Side-chain changes in a minibinder designed against Streptomyces WhiB

This site on the Streptomyces transcriptional regulator WhiB posed a problem of mixed chemistry. Aromatic and aliphatic side chains lay among acidic ones across helices and loops, so a binder had to cover nonpolar surface while accommodating charged groups that are costly to remove from water. All structures and binding changes described here were computed, and none was measured.

The target sequence was: MDWRARGLCLTEDPDLFFPIGGFNSGPAAIQTDEAKAVCRHCPVTRQCLAWAVDAGPVEGIWGGTTEGERRALRRRAVRASRATESAA

The starting binder, of 82 residues, was: NNKILLKIFKIFYKRRSKKLDEYVKFNKDVSEKELIKKIIRLIKSLLLFQYPFFEKNDKDFLKFVKDIASFFLKKRYGIKVN

Computed backbone of the complex, before any changes:
């Protein structure tokens, strides 16, 4: 558990990283921004993001991202694979 | 025996049952099958977040997640997880 044990989020209340509601909800949007701010100072935020993207759908803010943002990242990877398929 | 897992179960349930109830309320319009799937995913995500020693694909961990979900849904909403 090298990088996960070094996460700054372990010193915070886990509920901070699990907002309920969409980005259009004032409280959920504020909570999301607060959680992202913690992740921006985390020494392992890149490893956390990579883990969460690879894990498939997980709830919560991981590596400074929402599941919606991670879903978009996965879609870009699929589009890139399709683009290189025609170049092969 | 799973003395450590039982302690985690009790702590998790006491601290997170309100969050789980809120999540159910937010998802009141989905089917029972979809609700079960969403609750399992939320519990899994919370446990992985809080306890770095859990592994996302470990069979014993996944059973533990299902056990918590089954207990919560049965106790609070009368929903069976199969």
């Amino acid at each position: 558990m090298d990088w996960r044990a070094r996460g700054l989020c372990l010193t915070e209340d886990p509920d901070l990283f699990f907002p309920i509601g969409g980005f259009n909800s004032g409280p959920a949007a504020i909570q999301t921004d607060e959680a992202k701010a913690v992740c921006r100072h985390c020494p392992v935020t890149r490893q956390c993001l990579a883990w969460a993207v690879d894990a498939g759908p997980v709830e919560g803010i991981w590596g400074g991202t929402t599941e919606g943002e991670r879903r978009a990242l996965r879609r870009r990877a699929v589009r890139a694979s399709r683009a290189t398929e025609s170049a092969a | 025996n799973n003395k450590i897992l039982l302690k985690i179960f009790k702590i998790f349930y006491k601290r997170r049952s309100k969050k789980l109830d809120e999540y159910v309320k937010f998802n009141k319009d989905v089917s029972e099958k979809e609700l079960i799937k969403k609750i399992i995913r939320l519990i899994k995500s919370l446990l992985l977040f809080q306890y770095p020693f859990f592994e996302k694909n470990d069979k014993d961990f996944l059973k533990f997640v299902k056990d918590i979900a089954s207990f919560f849904l049965k106790k609070r909403y009368g929903i069976k997880v199969n």

The binder's first helix ran along target Pro14, Asp15, Phe18, Ile20 and Gly21. Its second helix covered target Phe18, Glu59, Trp62 and their neighbours, and the following loop met target Arg4 and Trp51. Each design was made from the best so far, called the baseline. Residues belong to the binder unless assigned to the target.

When Leu48Tyr + Gln50Ile was introduced, the predicted verdict for binding was severe impairment. At the end of the second helix, Leu48 had rested on target Trp51 and hydrogen bonded through its backbone to target Arg4, while Gln50 had touched target Pro14. The variant could not be placed reliably, so the cause was unclear, and the starting design remained the baseline.

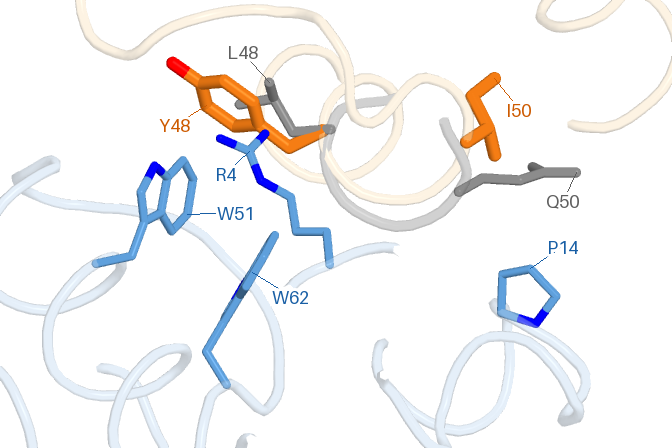
Leu48Tyr + Gln50Ile is shown with old side chains in gray, new ones in orange, and target Arg4, Pro14, Trp51 and Trp62 in blue. Throughout, dashed lines are the polar contacts of just the one model drawn; some don't hold up in repeat predictions, and the text doesn't count them.

The modelled grip of the Ser45Asn + Tyr51Trp design loosened greatly. Ser45, in the second helix, had fitted against target Phe18 and hydrogen bonded to the backbone of target Glu59, and the loop backbone at Tyr51 had bonded to target Arg4. No dependable binding arrangement emerged. Either larger side chain may have crowded its surroundings, and both were discarded.

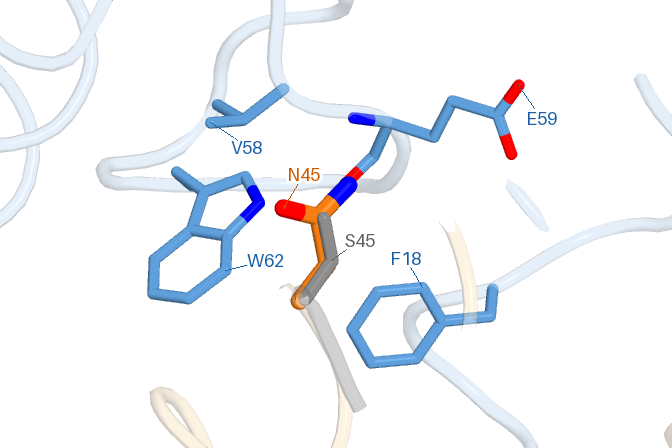
Ser45Asn is shown with target Phe18, Val58, Glu59 and Trp62.

As a result of Phe49Leu + Phe54His, predicted affinity was lost. Phe49 had reached from the second helix into a nonpolar patch of target Cys9, Pro14, Phe17, Phe18 and Trp62, while loop residue Phe54 had offered its backbone to target Arg4. Leucine may have filled the patch less well, although the variant's placement was uncertain. Neither change was kept.

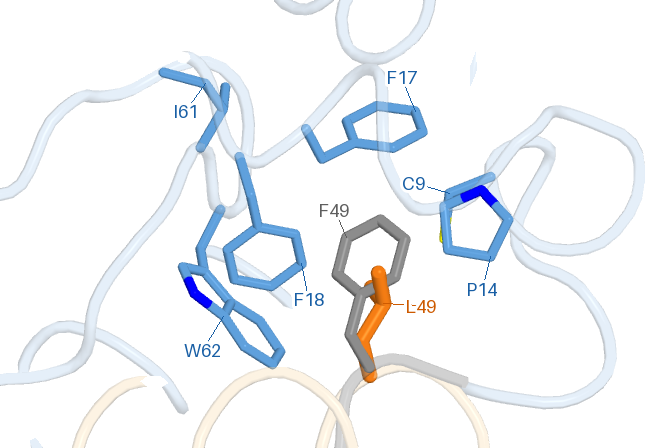
Phe49Leu is shown among target Cys9, Phe17, Phe18 and Trp62.

Leu5Tyr + Leu46Gln + Lys56Pro received a neutral computed verdict. Position 5, in the first helix, made no lasting target contact, and glutamine at 46, in the second, lay against target Phe18 as leucine had. In the loop, proline kept target Trp51 but gave up target Ala55 and the salt bridge to target Asp54. Lys19 also lost a hydrogen bond. New packing by Ser45 and Leu48 may have compensated, and the baseline stood.

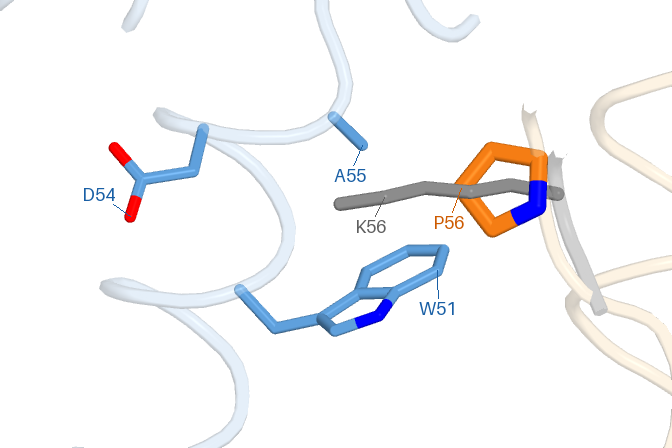
Lys56Pro is shown beside target Trp51, Asp54 and Ala55.

With Arg16Tyr + Tyr23Met introduced into the first helix, the prediction was essentially no change in binding. Tyr16 only grazed target Pro14 and lacked arginine's salt bridge to target Asp15. Met23 leaned on target Glu59, whereas tyrosine had hydrogen bonded to it and covered target Ile20. Lys19 took over the salt bridge, perhaps offsetting these losses. The changes were not retained.

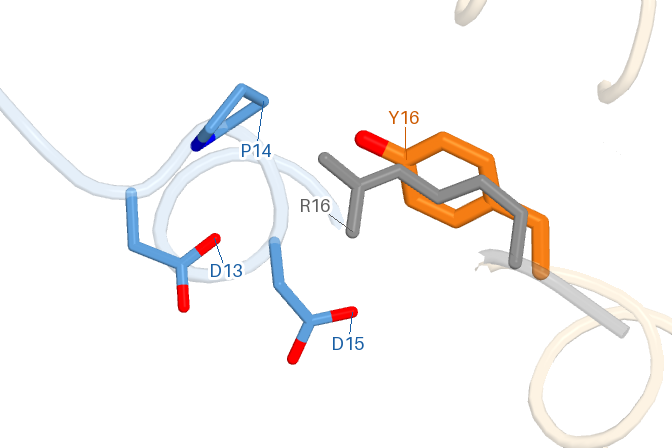
Arg16Tyr is shown with target Asp13, Pro14 and Asp15.

The predicted hold of the Leu42Ala + Leu46Glu + Gln50Asp design slackened sharply. Both leucines of the second helix had covered target Phe18, and Gln50 had met target Pro14. Removing nonpolar bulk while bringing two carboxylates toward an acidic surface was plausibly unfavorable, though no trustworthy complex was obtained. The baseline was unchanged.

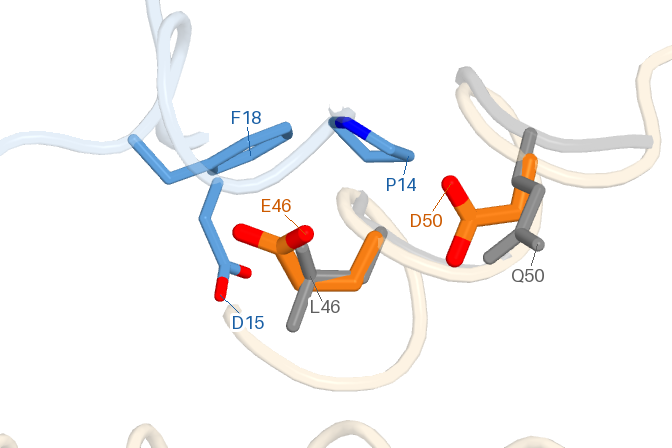
Gln50Asp + Leu46Glu is laid onto the earlier design's pose, beside target Pro14, Asp15 and Phe18.

Through Leu42Phe + Phe49Met, computed affinity was gained. Phe42 met target Phe18 and Glu59 as leucine had, but with a broader, aromatic face. Met49 retained the nonpolar patch except for target Pro14, and Pro52 gained contact with target Ala5. A ring at 42 and a long, flexible chain at 49 may have fitted better together, though their effects were not separated. This design became the baseline.

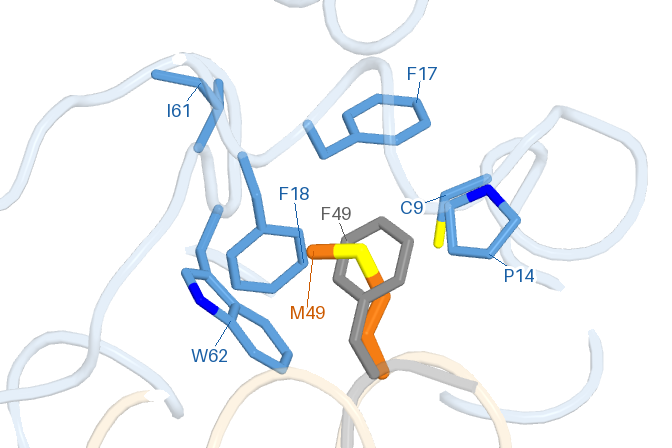
Phe49Met is shown among target Cys9, Phe17, Phe18 and Trp62.

For Arg41Phe + Phe54Gln, the predicted verdict was a large loss. On the second helix, Phe41 spread over target Pro57, Val58 and Glu59 but could not replace arginine's salt bridge to that glutamate. Gln54 preserved its backbone bond to target Arg4, while Tyr51 lost its own. Covering a carboxylate without a countercharge may have contributed, and the pair was dropped.

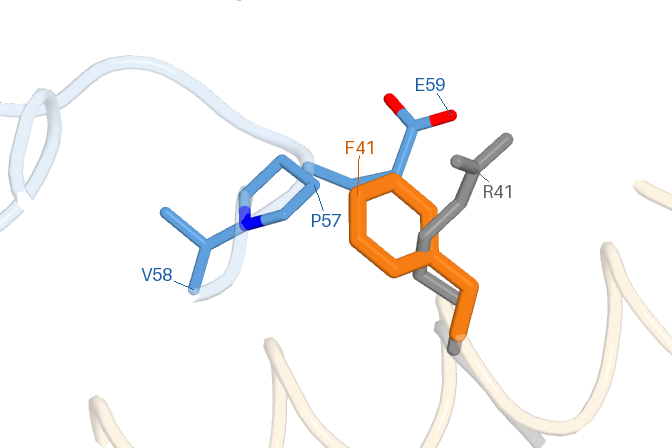
Arg41Phe is shown against target Pro57, Val58 and Glu59.

When Lys19Tyr + Phe26Leu was placed in the first helix, binding was predicted to be greatly impaired. Tyr19 preserved lysine's contacts with target Asp15, Phe18 and Ile20, but not its charge. Leu26 kept target Ile20 without reaching target Gly21, and Arg16 lost a salt bridge to target Asp13. These modest differences did not fully explain so large a loss. The baseline stood.

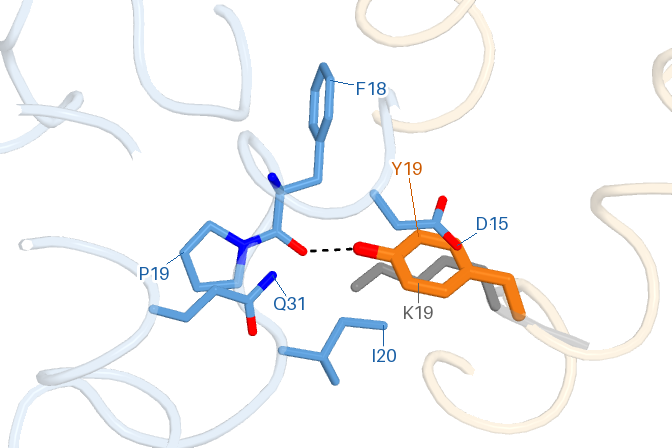
Lys19Tyr is shown with target Asp15, Phe18 and Ile20.

The modelled grip of the Asn1Ser + Phe26Tyr design tightened. The terminal residue made no steady target contact in either form. Tyr26 lay over target Ile20 and Gly21 as phenylalanine had, and Glu22 newly touched target Ile20. A flat ring suits the exposed backbone around glycine, but the contacts revealed no role for the added hydroxyl. Both changes were carried forward.

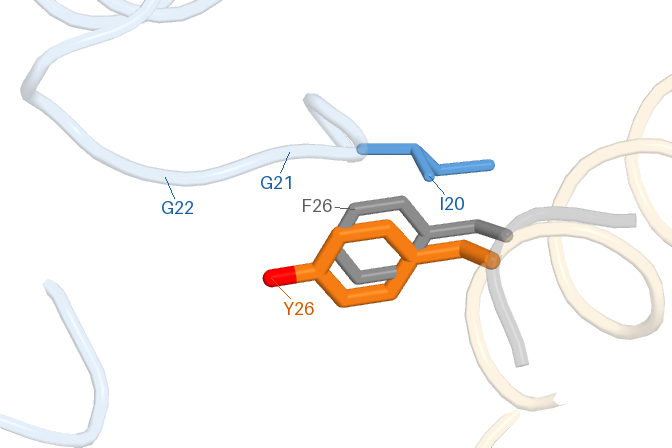
Phe26Tyr is shown beside target Ile20, Gly21 and Gly22.

As a result of Arg16Trp + Lys56Pro, predicted affinity was neither gained nor lost. Trp16 rested on target Pro14 and Asp15, while arginine's salt bridges to target Asp13 and Asp15 passed to binder Arg15 and Lys19, which may have cushioned the change. Pro56 kept target Trp51 but left target Ala55, and Tyr51 lost its bond to target Arg4. The design was not adopted.

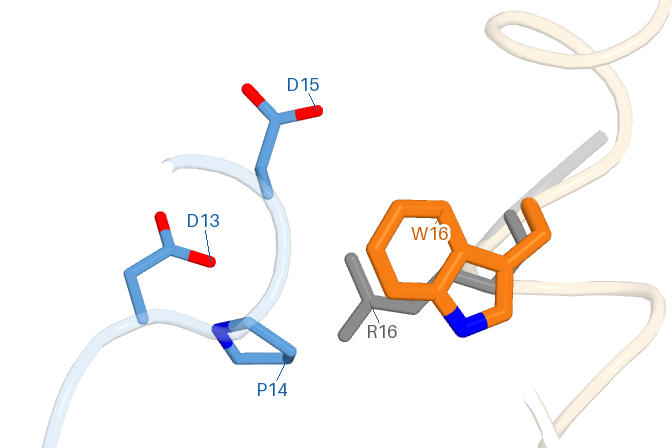
Arg16Trp is shown with target Asp13, Pro14 and Asp15.

Arg16Leu + Lys56Glu drew a computed verdict of loss. Leu16 surrendered arginine's salt bridges without making any stable contact of its own, although Lys19 paired with target Asp15. Glu56 hydrogen bonded to target Trp51 but left target Ala55, and may have been repelled by nearby target Asp54. Both changes were set aside.

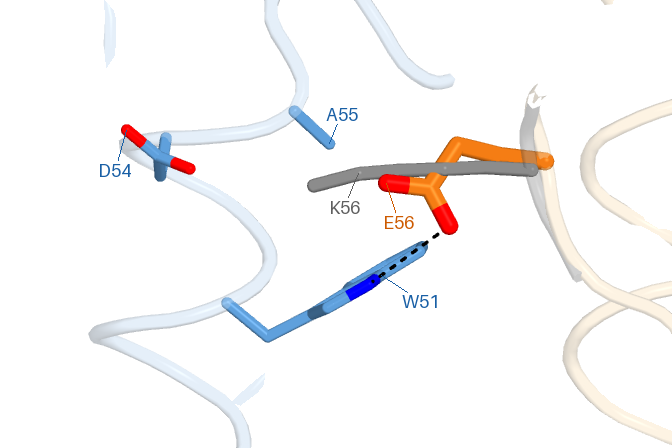
Lys56Glu is shown beside target Trp51, Asp54 and Ala55.

With Arg16Met + Gln50Leu introduced, the predicted verdict was impairment. Met16 merely brushed target Pro14, apparently a poor return for the lost salt bridges, while Leu50 touched that proline as glutamine had. Glu22 also parted from target Ile20, Met49 from target Cys9, and Tyr51 from target Arg4, suggesting a wider shift in fit. The baseline remained.

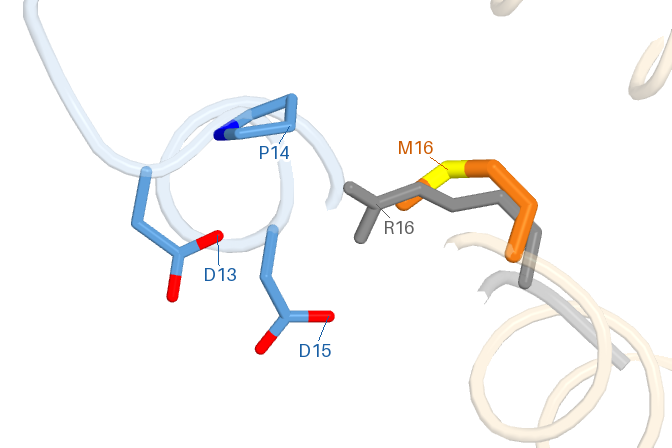
Arg16Met is shown near target Asp13, Pro14 and Asp15.

The computed grip of the Ser45Asp + Phe54Ile design loosened greatly. Asp45 retained serine's contacts and added target Val58, Ile54 maintained the backbone bond to target Arg4, and the first helix gained hydrogen bonds. The contacts therefore did not explain the loss, although a carboxylate pressed against target Glu59 could have been repelled. Neither change was kept.

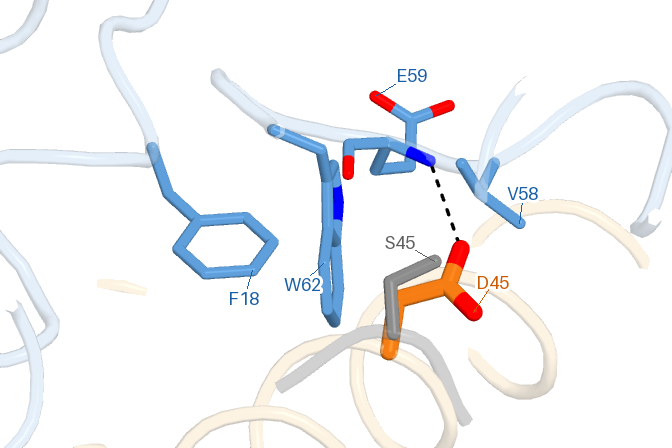
Ser45Asp is shown with target Phe18, Val58, Glu59 and Trp62.

Following Phe42His + Tyr51Trp, predicted affinity fell. His42 stayed on target Phe18 and added a hydrogen bond to target Glu59, but Trp51 in the binder lost the backbone bond to target Arg4. Lys19 disengaged from target Phe18, and Arg16 from target Asp13. New hydrogen bonds, including ones from Tyr23 and Tyr26, apparently failed to compensate, and the design was dropped.

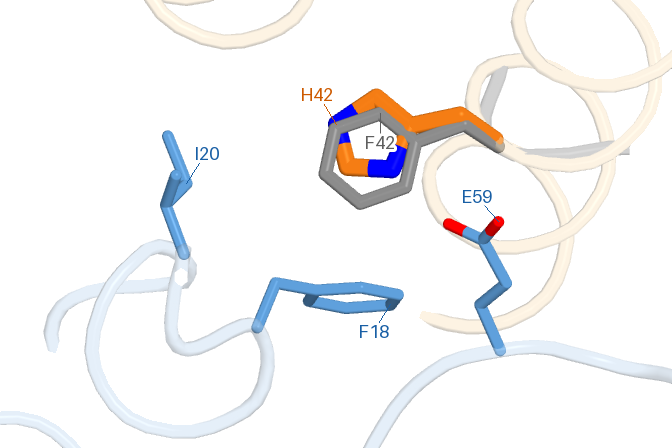
Phe42His is shown against target Phe18, Ile20 and Glu59.

For Arg16Trp + Phe71Lys + Tyr77His, the computed verdict was a gain. Trp16 again covered target Pro14 and Asp15, with binder Arg15 and Lys19 supplying the salt bridges, and Tyr26 hydrogen bonded to the backbone of target Gly22. Positions 71 and 77, in the third helix, had no persistent target contact before or after. Because Arg16Trp had been neutral alongside Lys56Pro, it could not take sole credit. All three changes entered the baseline.

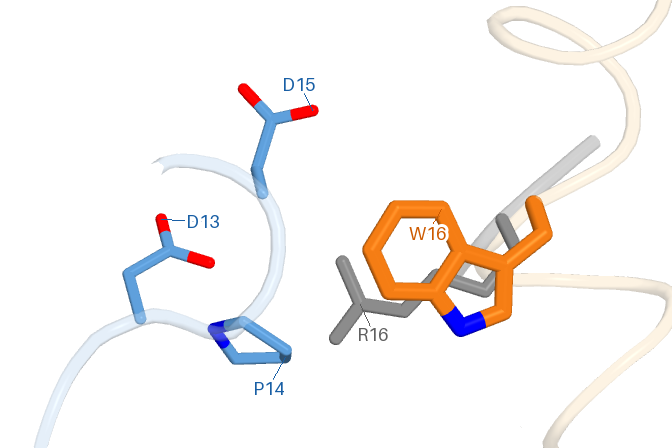
Arg16Trp is shown beside target Asp13, Pro14 and Asp15.

When Phe42Leu + Leu48Tyr + Met49Phe was introduced, predicted binding was impaired. Leu42 kept the same partners, Tyr48 added target Trp62, and Phe49 regained target Pro14. However, Tyr26 lost its bond to target Gly22, Tyr51 its bond to target Arg4, and Pro52 its contact with target Leu10. The result agreed with the earlier preference for Phe42 with Met49, although Tyr48 may also have contributed. The baseline stood.

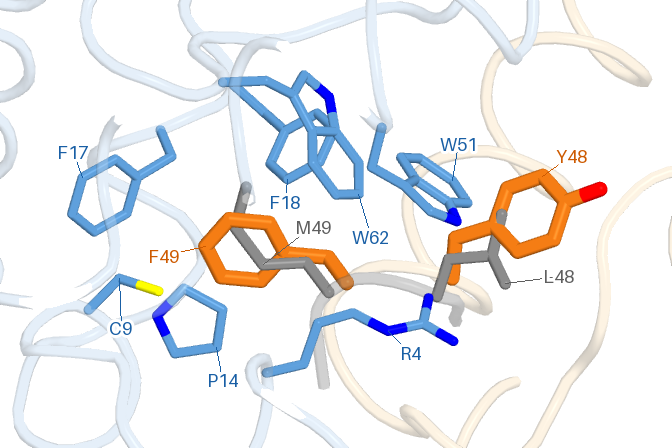
Met49Phe + Leu48Tyr is shown with target Arg4, Pro14, Phe18, Trp51 and Trp62.

The modelled hold of the Lys19Gln + Arg41Ile design weakened. Gln19 still touched target Ile20 and bonded to the backbone of target Phe18, but lost its other packing and the salt bridge to target Asp15, which Arg15 picked up. Ile41 kept target Pro57 and Val58 but abandoned target Glu59. Removing two positive charges from beside acidic partners was a likely cause, and the changes were discarded.

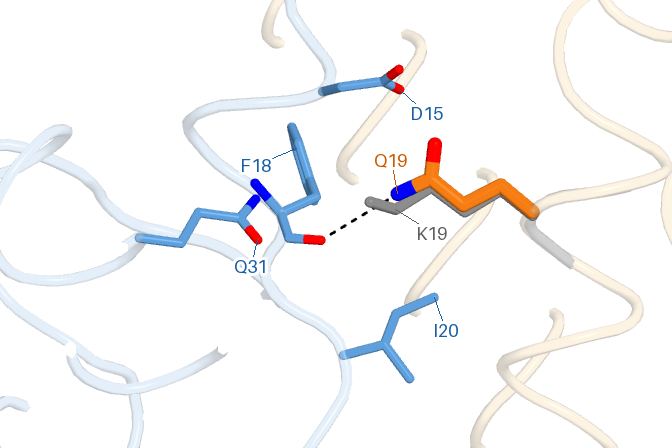
Lys19Gln is shown with target Asp15, Phe18, Ile20 and Gln31.

The best design overall carried Asn1Ser + Arg16Trp + Phe26Tyr + Leu42Phe + Phe49Met + Phe71Lys + Tyr77His and was predicted to bind far better than the starting design.

Its sequence was: SNKILLKIFKIFYKRWSKKLDEYVKYNKDVSEKELIKKIIRFIKSLLLMQYPFFEKNDKDFLKFVKDIASKFLKKRHGIKVN

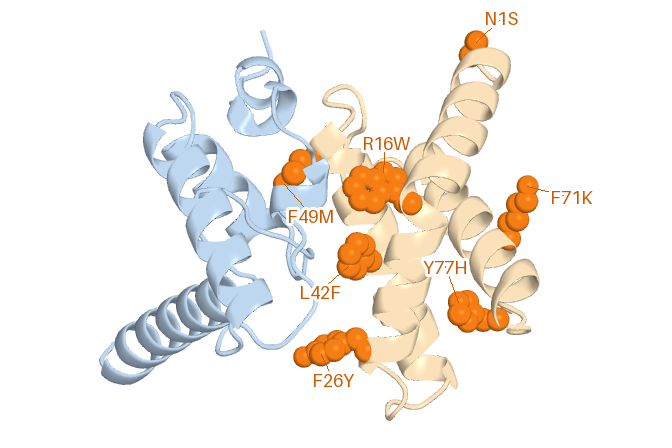
The whole final complex is shown with the target in pale blue, the binder in pale orange, and side chains that differ from the start as orange spheres.

Taken together, the predictions favored a nonpolar centre bordered by positive charge, although changes always came in groups and each positional preference remained an inference. At the centre they favored aromatic Phe42 on target Phe18, flexible Met49 among target Cys9, Phe17, Phe18 and Trp62, and small, neutral Ser45 at the backbone of target Glu59. Around it they favored Arg15, Lys19 and Arg41 opposite target Asp13, Asp15 and Glu59, and Tyr26 over target Ile20 to Gly22. Position 16 accommodated arginine or a large aromatic ring. Leu48 and Lys56 covered target Trp51, while the binder backbone at 48, 51, 52 and 54 held target Arg4.

The predictions disfavored designs that added acidic side chains to the interface, removed the charge at 19 or 41, enlarged Ser45, or placed leucine or methionine at 16. Designs that replaced Leu48, Gln50, Tyr51 or Phe54 also fared worse, and additional contacts alone were no assurance of stronger predicted binding.